# Mutating a nanobody against a DUF4402 domain-containing protein

A proline sits in a loop of the target, a DUF4402 domain-containing protein from Vibrionales, offering its nonpolar ring amid serines, valines and asparagines. The binder facing it is a nanobody. All structures and binding effects described here come from calculation rather than experiment.

Target sequence: MNTFVKITALSALTFSSMNAFAASDTFDATLEVKQAITMTRTSNLDFGIITSDRTTDVVIAQGEAGAATFTIDGGAGEVVDVAIAGTNLVNGANNVAATFDFSPTLTLTGGTAELKIGGTAEVSTATLVAGTYSASVPVDVTYQ

Starting nanobody: EVQLVESGGGLVQAGGSLRLSCVASGIDIELYTLAWYRQPPGNERDWVATINDLTINYADSVKGRFTVSRDNAKNTLYLQMNSLEPEDTATYYCWDASNDIWGQGTLVTVSS

Predicted structure:
Amino acid sequence: MNTFVKITALSALTFSSMNAFAASDTFDATLEVKQAITMTRTSNLDFGIITSDRTTDVVIAQGEAGAATFTIDGGAGEVVDVAIAGTNLVNGANNVAATFDFSPTLTLTGGTAELKIGGTAEVSTATLVAGTYSASVPVDVTYQ
Amino acid sequence: EVQLVESGGGLVQAGGSLRLSCVASGIDIELYTLAWYRQPPGNERDWVATINDLTINYADSVKGRFTVSRDNAKNTLYLQMNSLEPEDTATYYCWDASNDIWGQGTLVTVSS
Repeated sequence: MNTFVKITALSALTFSSMNAFAASDTFDATLEVKQAITMTRTSNLDFGIITSDRTTDVVIAQGEAGAATFTIDGGAGEVVDVAIAGTNLVNGANNVAATFDFSPTLTLTGGTAELKIGGTAEVSTATLVAGTYSASVPVDVTYQ
Repeated sequence: EVQLVESGGGLVQAGGSLRLSCVASGIDIELYTLAWYRQPPGNERDWVATINDLTINYADSVKGRFTVSRDNAKNTLYLQMNSLEPEDTATYYCWDASNDIWGQGTLVTVSS
């Protein structure tokens, strides 16, 4: 009991447990917000030039000059997953299948990382016709 | 799941115009290579046009008459067909090159 309580007329009052009919407790409410991921493409994937009589696949390594590159910006020290599906490179009615070679995860050291994308143009299974084969290829980057 | 749904086909007189739509779900069409194909009655599918960020290309038989475009806000691919001829009679399909997914097609009949 606090020393400021005056008990001049309260000697007959019971200290009934008024708390016997009530209970209270708390819950925490939280919201986490992460820095938005942004991507800047700095180069496209270039499989180069071949002739129509080529029979072997074209391979571009991740570190090779023809690799696609992106700068990925986001939360410092965060890890991101990278997803890229294979596609068809298209020239009119003619297609060359392509698959991609990339790191499936990146750590955003200092809030940034470079993504390098190599790939394979599957020429060995295609009928080649002169012209440019191309595709738009989505790259999905998400926090773990 | 990726789905493509074509619409806008119908009967039109020669010299007329028609606009086909292909509404996509499960992808953002801005990010993909998309194409129009057509299948004349009793024949194989023929390539009509392709669109991606790098290029827009047309089959020689439709150049100058057909225009492909996309409305990214509606996630819709369009084929504007002008100066239609009986030879343009076909079922028209849209195609997603990345996922190798076809729509169900829309029939265009051009009468003389």

Numbering is sequential along each chain, not by antibody convention. The binder's Leu31 and Tyr32, in CDR1, rest on that proline, Pro138, while CDR2 meets the target's Ser134 and Ser136, and CDR3 its Thr87, Asn88 and Val90. Each mutant is made from, and compared with, the best design so far, called the template.

## W95H

The binder's Trp95, in CDR3, lies against the target's Val90. Due to W95H, the predicted interaction is undermined. No reliable complex emerges, perhaps because the smaller, more polar histidine covers valine poorly.

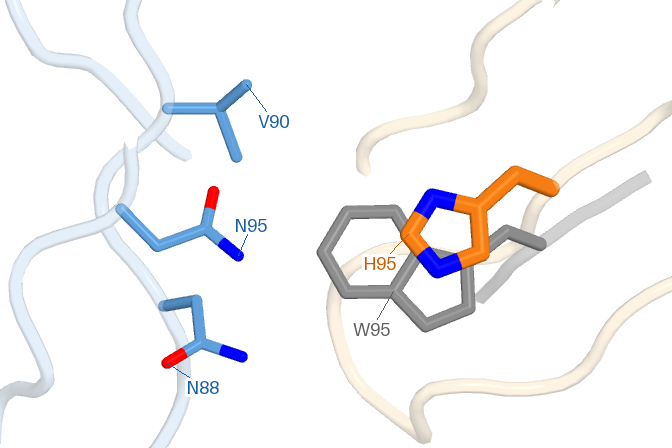
W95H near the target's Asn88, Val90 and Asn95, with the old side chain gray, the new one orange and target residues blue. Each close-up shows one of several predicted models, with close polar atoms joined by dashes; some don't hold up in repeat predictions, and the text doesn't count them.

## L31Q and W95F

Leu31 covers the target's Pro138, and Trp95 its Val90. If L31Q and W95F were made, binding would probably be compromised. The mutant cannot be placed with confidence. Both mutations reduce nonpolar surface, and either could be responsible.

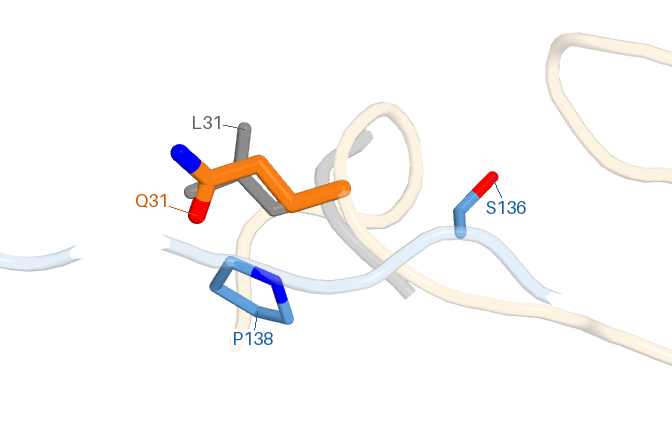
L31Q beside the target's Ser136 and Pro138.

## L31R

Leu31 offers the target's Pro138 only hydrocarbon. The predicted verdict on L31R is improved binding. Arg31 still leans on the proline, but also hydrogen-bonds to the backbone of the target's Val139 and forms a salt bridge with Asp140. Its long stem apparently replaces leucine while its charged tip reaches new partners. This mutant becomes the template.

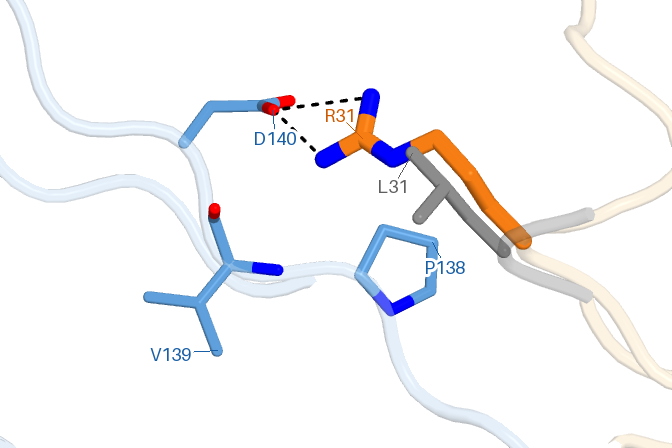
L31R with the target's Pro138, Val139 and Asp140.

## T33V

Thr33, in CDR1, touches the target's Val90 and hydrogen-bonds to the Ser136 backbone. With T33V in place, the target is predicted to be engaged far worse than by the template. No dependable binding mode remains. Valine has nearly threonine's shape but lacks its hydroxyl, which suggests that the hydrogen bond matters greatly.

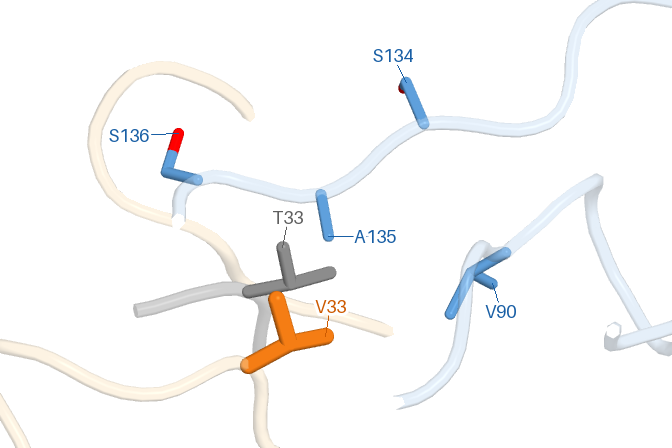
T33V among the target's Val90, Ser134, Ala135 and Ser136.

## Y32W and D53K

Tyr32 rests on the target's Pro138, and Asp53, in CDR2, bonds through its own backbone to the target's Ser136. Versus the template, the Y32W and D53K mutant is expected to bind far worse. Its position on the target is uncertain. The larger ring, the reversed charge or both may be at fault.

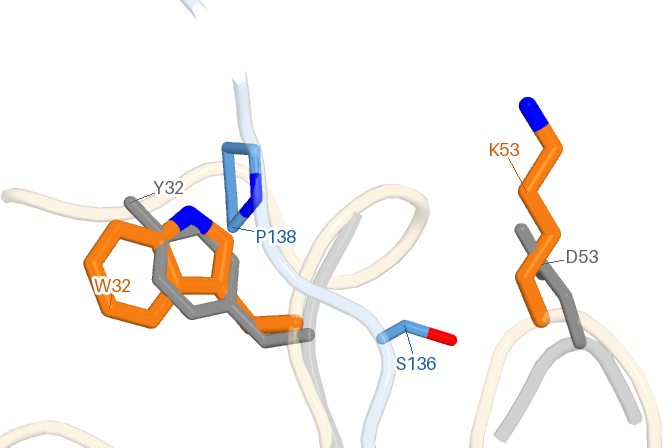
Y32W and D53K near the target's Ser136 and Pro138.

## Y32F

Y32F removes the hydroxyl from the ring that meets the target's Pro138. The modelled interaction is essentially undisturbed. Phe32 covers the proline too, so the hydroxyl seems dispensable. The template keeps Tyr32.

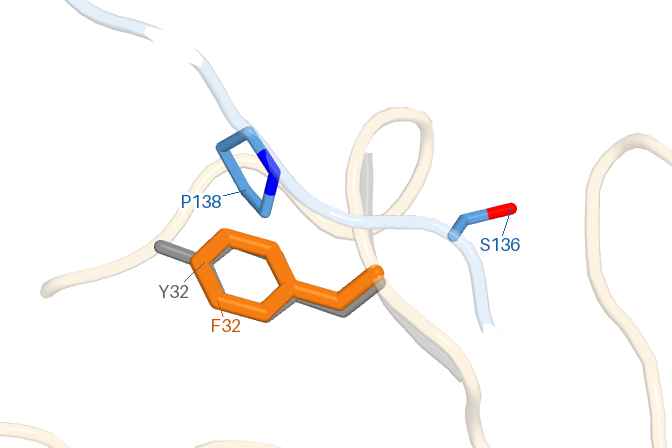
Y32F beside the target's Ser136 and Pro138.

## R31Y and D53R

Arg31 spans the target's Pro138, Val139 and Asp140, while the Asp53 backbone holds its Ser136. If R31Y and D53R were made, binding would probably be severely compromised. No trustworthy arrangement is found. Tyrosine cannot form the salt bridge, though the added positive charge at 53 may also contribute.

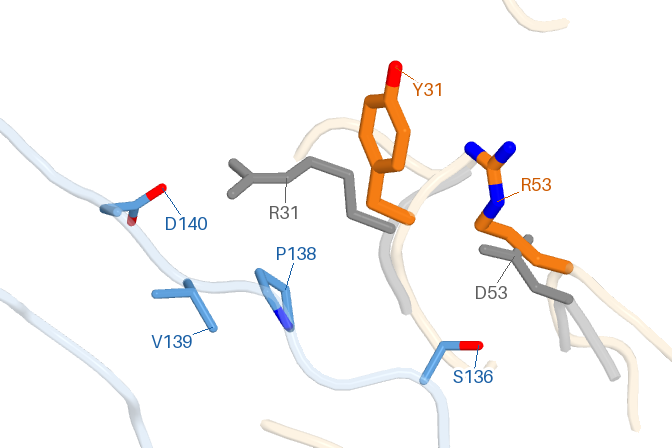
R31Y and D53R with the target's Ser136, Pro138, Val139 and Asp140.

## R31N

R31N alone replaces the arginine that reaches past the target's Pro138 to Asp140. The computed verdict is greatly worsened binding, with no well-defined complex. Short, polar and neutral, asparagine probably supplies neither leucine's packing nor arginine's reach and charge.

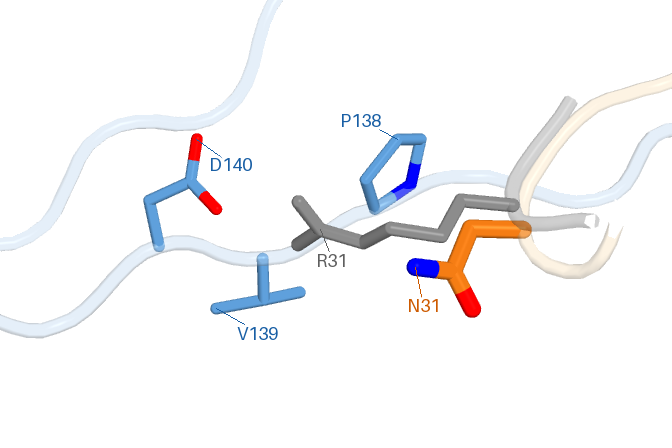
R31N near the target's Pro138, Val139 and Asp140.

## Y32N and D53E

Tyr32 contacts the target's Pro138, and the Asp53 backbone its Ser136. With Y32N and D53E in place, predicted engagement is worse than the template's. Glu53 keeps the backbone bond and gains a salt bridge to the target's Arg41, but Asn32 only grazes Ser136 and Pro138. The binder's Thr33 also trades contact with Val90 for Ala135. Lost nonpolar packing plausibly outweighs the new charge pair.

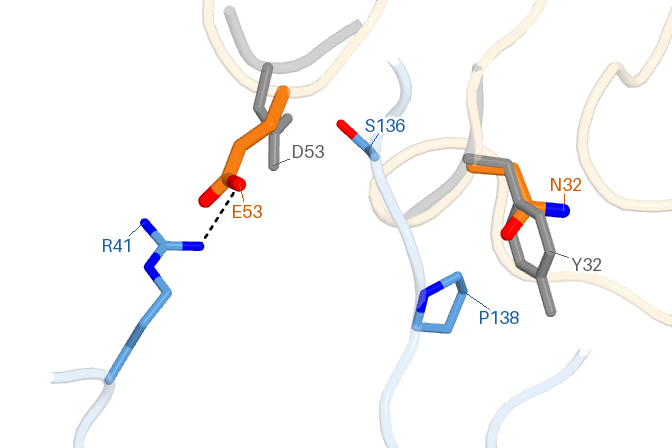
Y32N and D53E with the target's Arg41, Ser136 and Pro138.

## Y32V

Y32V swaps the aromatic ring on the target's Pro138 for a small branched side chain. Versus the template, it is predicted to bind about equally well. Val32 still presses on the proline, implying that nonpolar contact suffices without aromaticity. Tyr32 is retained.

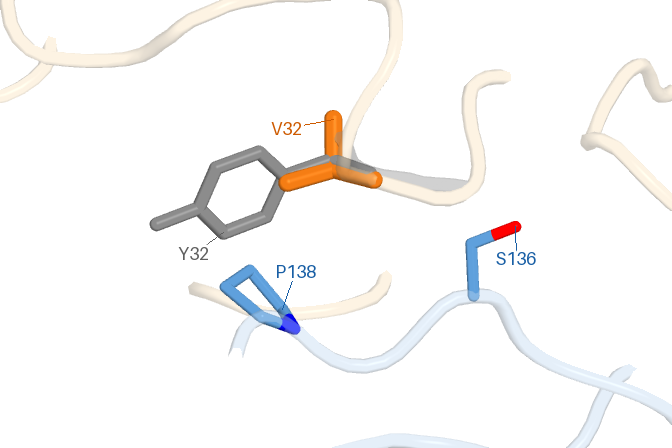
Y32V beside the target's Ser136 and Pro138.

## Y32S and D53Y

The mutations again fall on Tyr32, over the target's Pro138, and Asp53, at its Ser136. Due to Y32S and D53Y, the computed interaction is badly undermined. The binder finds no convincing placement. Serine may leave the proline uncovered, but its effect cannot be separated from that of the bulky Tyr53.

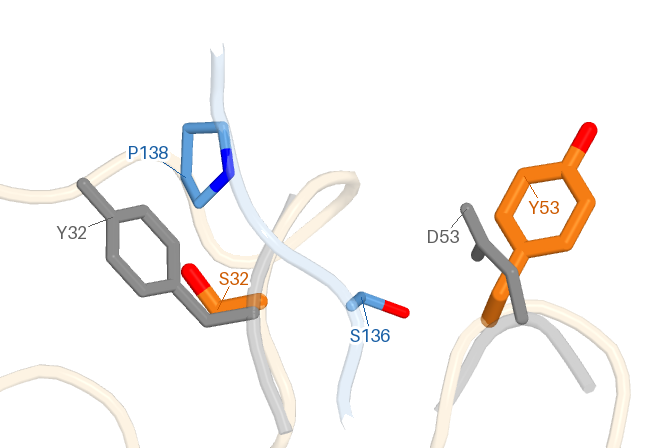
Y32S and D53Y near the target's Ser136 and Pro138.

## L54T

Leu54, in CDR2, only brushes the target's Ser134. If L54T were made, binding would probably be almost untouched. Thr54 has no lasting target contact, and Thr33 loses its contact with Val90 without evident cost. Position 54 appears peripheral, and the template stands.

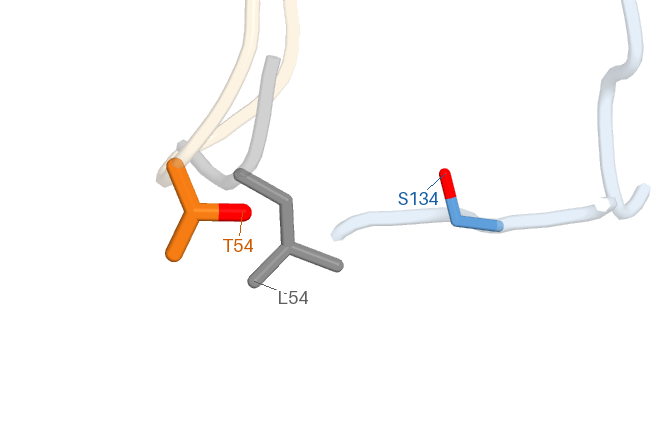
L54T near the target's Ser134.

## A97G

Ala97, in CDR3, hydrogen-bonds through its backbone to the target's Asn88. The predicted verdict on A97G is roughly steady binding. Gly97 keeps that bond and also pairs with the Asn88 backbone. These contacts need no side chain, which may explain the tolerance. The template keeps Ala97.

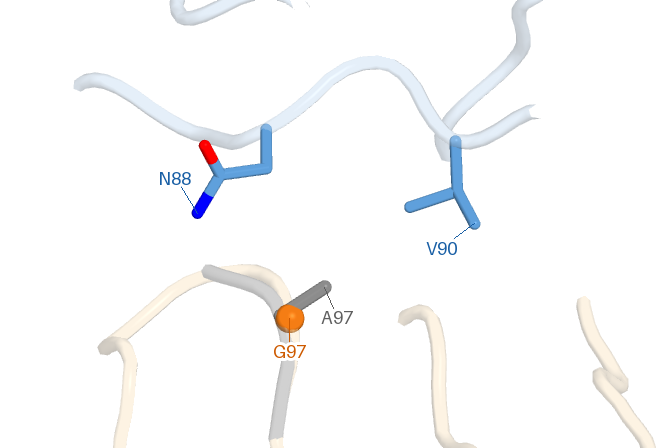
A97G with the target's Asn88 and Val90.

## L34M and N57D

Neither Leu34, in CDR1, nor Asn57, in CDR2, makes persistent contact with the target. With L34M and N57D in place, the target is predicted to be engaged better than by the template. Met34 stays out of contact, Asp57 skims the target's Gly92, and the binder's Ser98 now packs against Thr87. These small differences do not clearly explain the gain. Both mutations join the template.

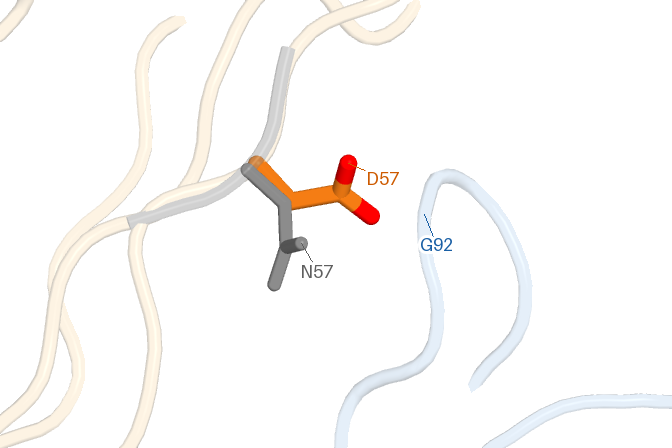
N57D beside the target's Gly92.

## T33P and T55A

Thr33 links the target's Val90 and Ser136 backbone, whereas Thr55, in CDR2, scarcely meets its Ser134. Versus the template, the T33P and T55A mutant is expected to bind far worse. No credible complex forms in the model. Proline, like valine, lacks the hydroxyl and also constrains the backbone, making it the likelier cause, although T55A is not tested alone.

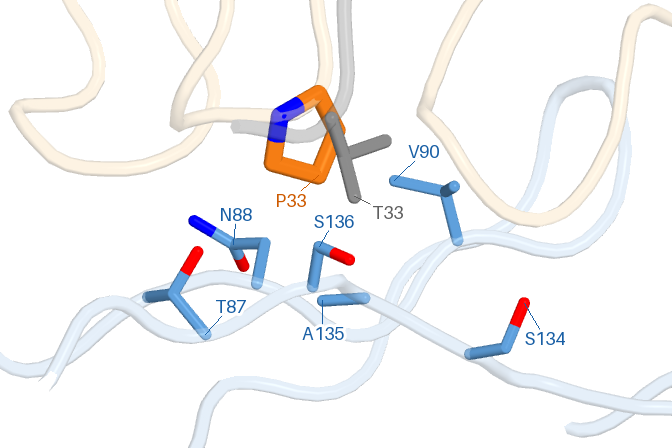
T33P among the target's Thr87, Asn88, Val90 and Ser134 to Ser136.

## D53Q and S98N

The Asp53 backbone bonds to the target's Ser136, and Ser98, in CDR3, touches and hydrogen-bonds to its Thr87. Due to D53Q and S98N, the predicted interaction is reinforced. Gln53 preserves the backbone bond. Asn98 keeps the Thr87 contacts and adds a hydrogen bond to the Ser136 backbone, while the binder's Trp95 gains contact with the target's Asn95. The longer amide at 98 may help by bridging separate target segments, but neither mutation is isolated. Both enter the template.

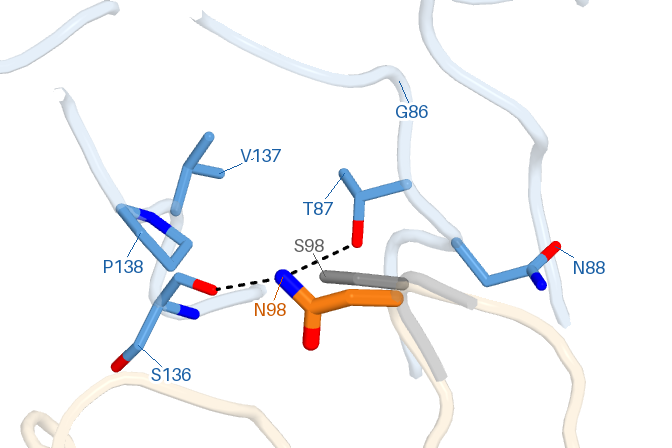
S98N near the target's Thr87, Asn88, Ser136 and Pro138.

## W95K and N98S

Trp95 now lies against the target's Val90 and Asn95, and Asn98 bridges its Thr87 and Ser136. If W95K and N98S were made, binding would probably be compromised. Lys95 only grazes Asn95, and Ser98 sits loosely near Gly86, Thr87, Asn88 and Ser136. The binder's Asp100 gains a hydrogen bond to Asn88, but Arg31 loses its bond to Val139, and Ala97 its pairing with the Asn88 backbone. Removing both ring and bridge seems to loosen the wider interface, and the template is unchanged.

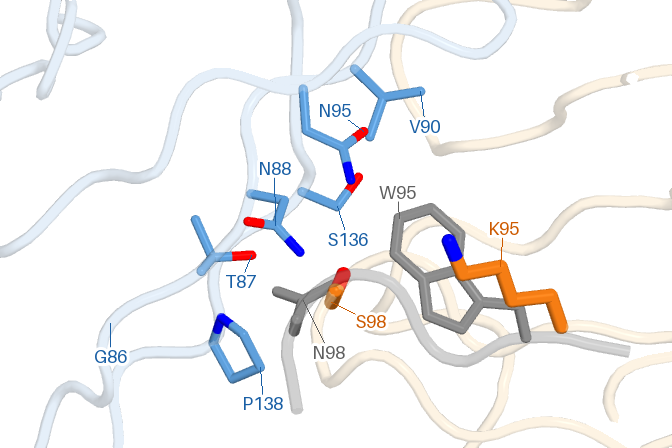
W95K and N98S with the target's Thr87, Asn88, Val90, Asn95 and Ser136.

## What the target asks of a binder

The best design carries L31R, L34M, D53Q, N57D and S98N. It is predicted to bind far better than the starting nanobody, with moderate confidence in the modelled interface.

Final nanobody: EVQLVESGGGLVQAGGSLRLSCVASGIDIERYTMAWYRQPPGNERDWVATINQLTIDYADSVKGRFTVSRDNAKNTLYLQMNSLEPEDTATYYCWDANNDIWGQGTLVTVSS

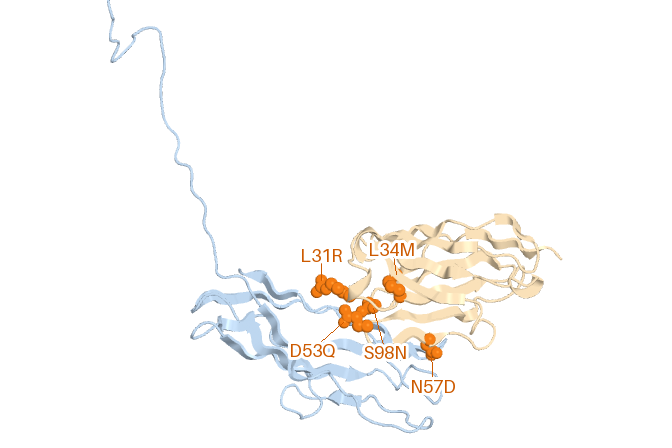
The whole final complex, with the target pale blue, the binder pale orange and side chains that differ from the start as orange spheres.

The predictions favor arginine at binder position 31, covering the target's Pro138 and reaching Asp140, beside a nonpolar contact from tyrosine, phenylalanine or valine at 32. They favor threonine at 33, with its hydroxyl on the Ser136 backbone, and tryptophan at 95 against Val90. Asn98 with Gln53, and Met34 with Asp57, are supported only as pairs. Positions 54 and 97 tolerate the smaller residues tried. The framework's Trp47, on the target's Gly92 and Ala93, and the binder's Asn52, bonded to Ser134, contribute contacts but remain untested.

The predictions argue against a short, neutral amide at 31, losing the hydroxyl at 33 and shrinking the ring at 95. Small polar residues at 32, and positive or aromatic ones at 53, also look best avoided, although each appears only alongside another mutation.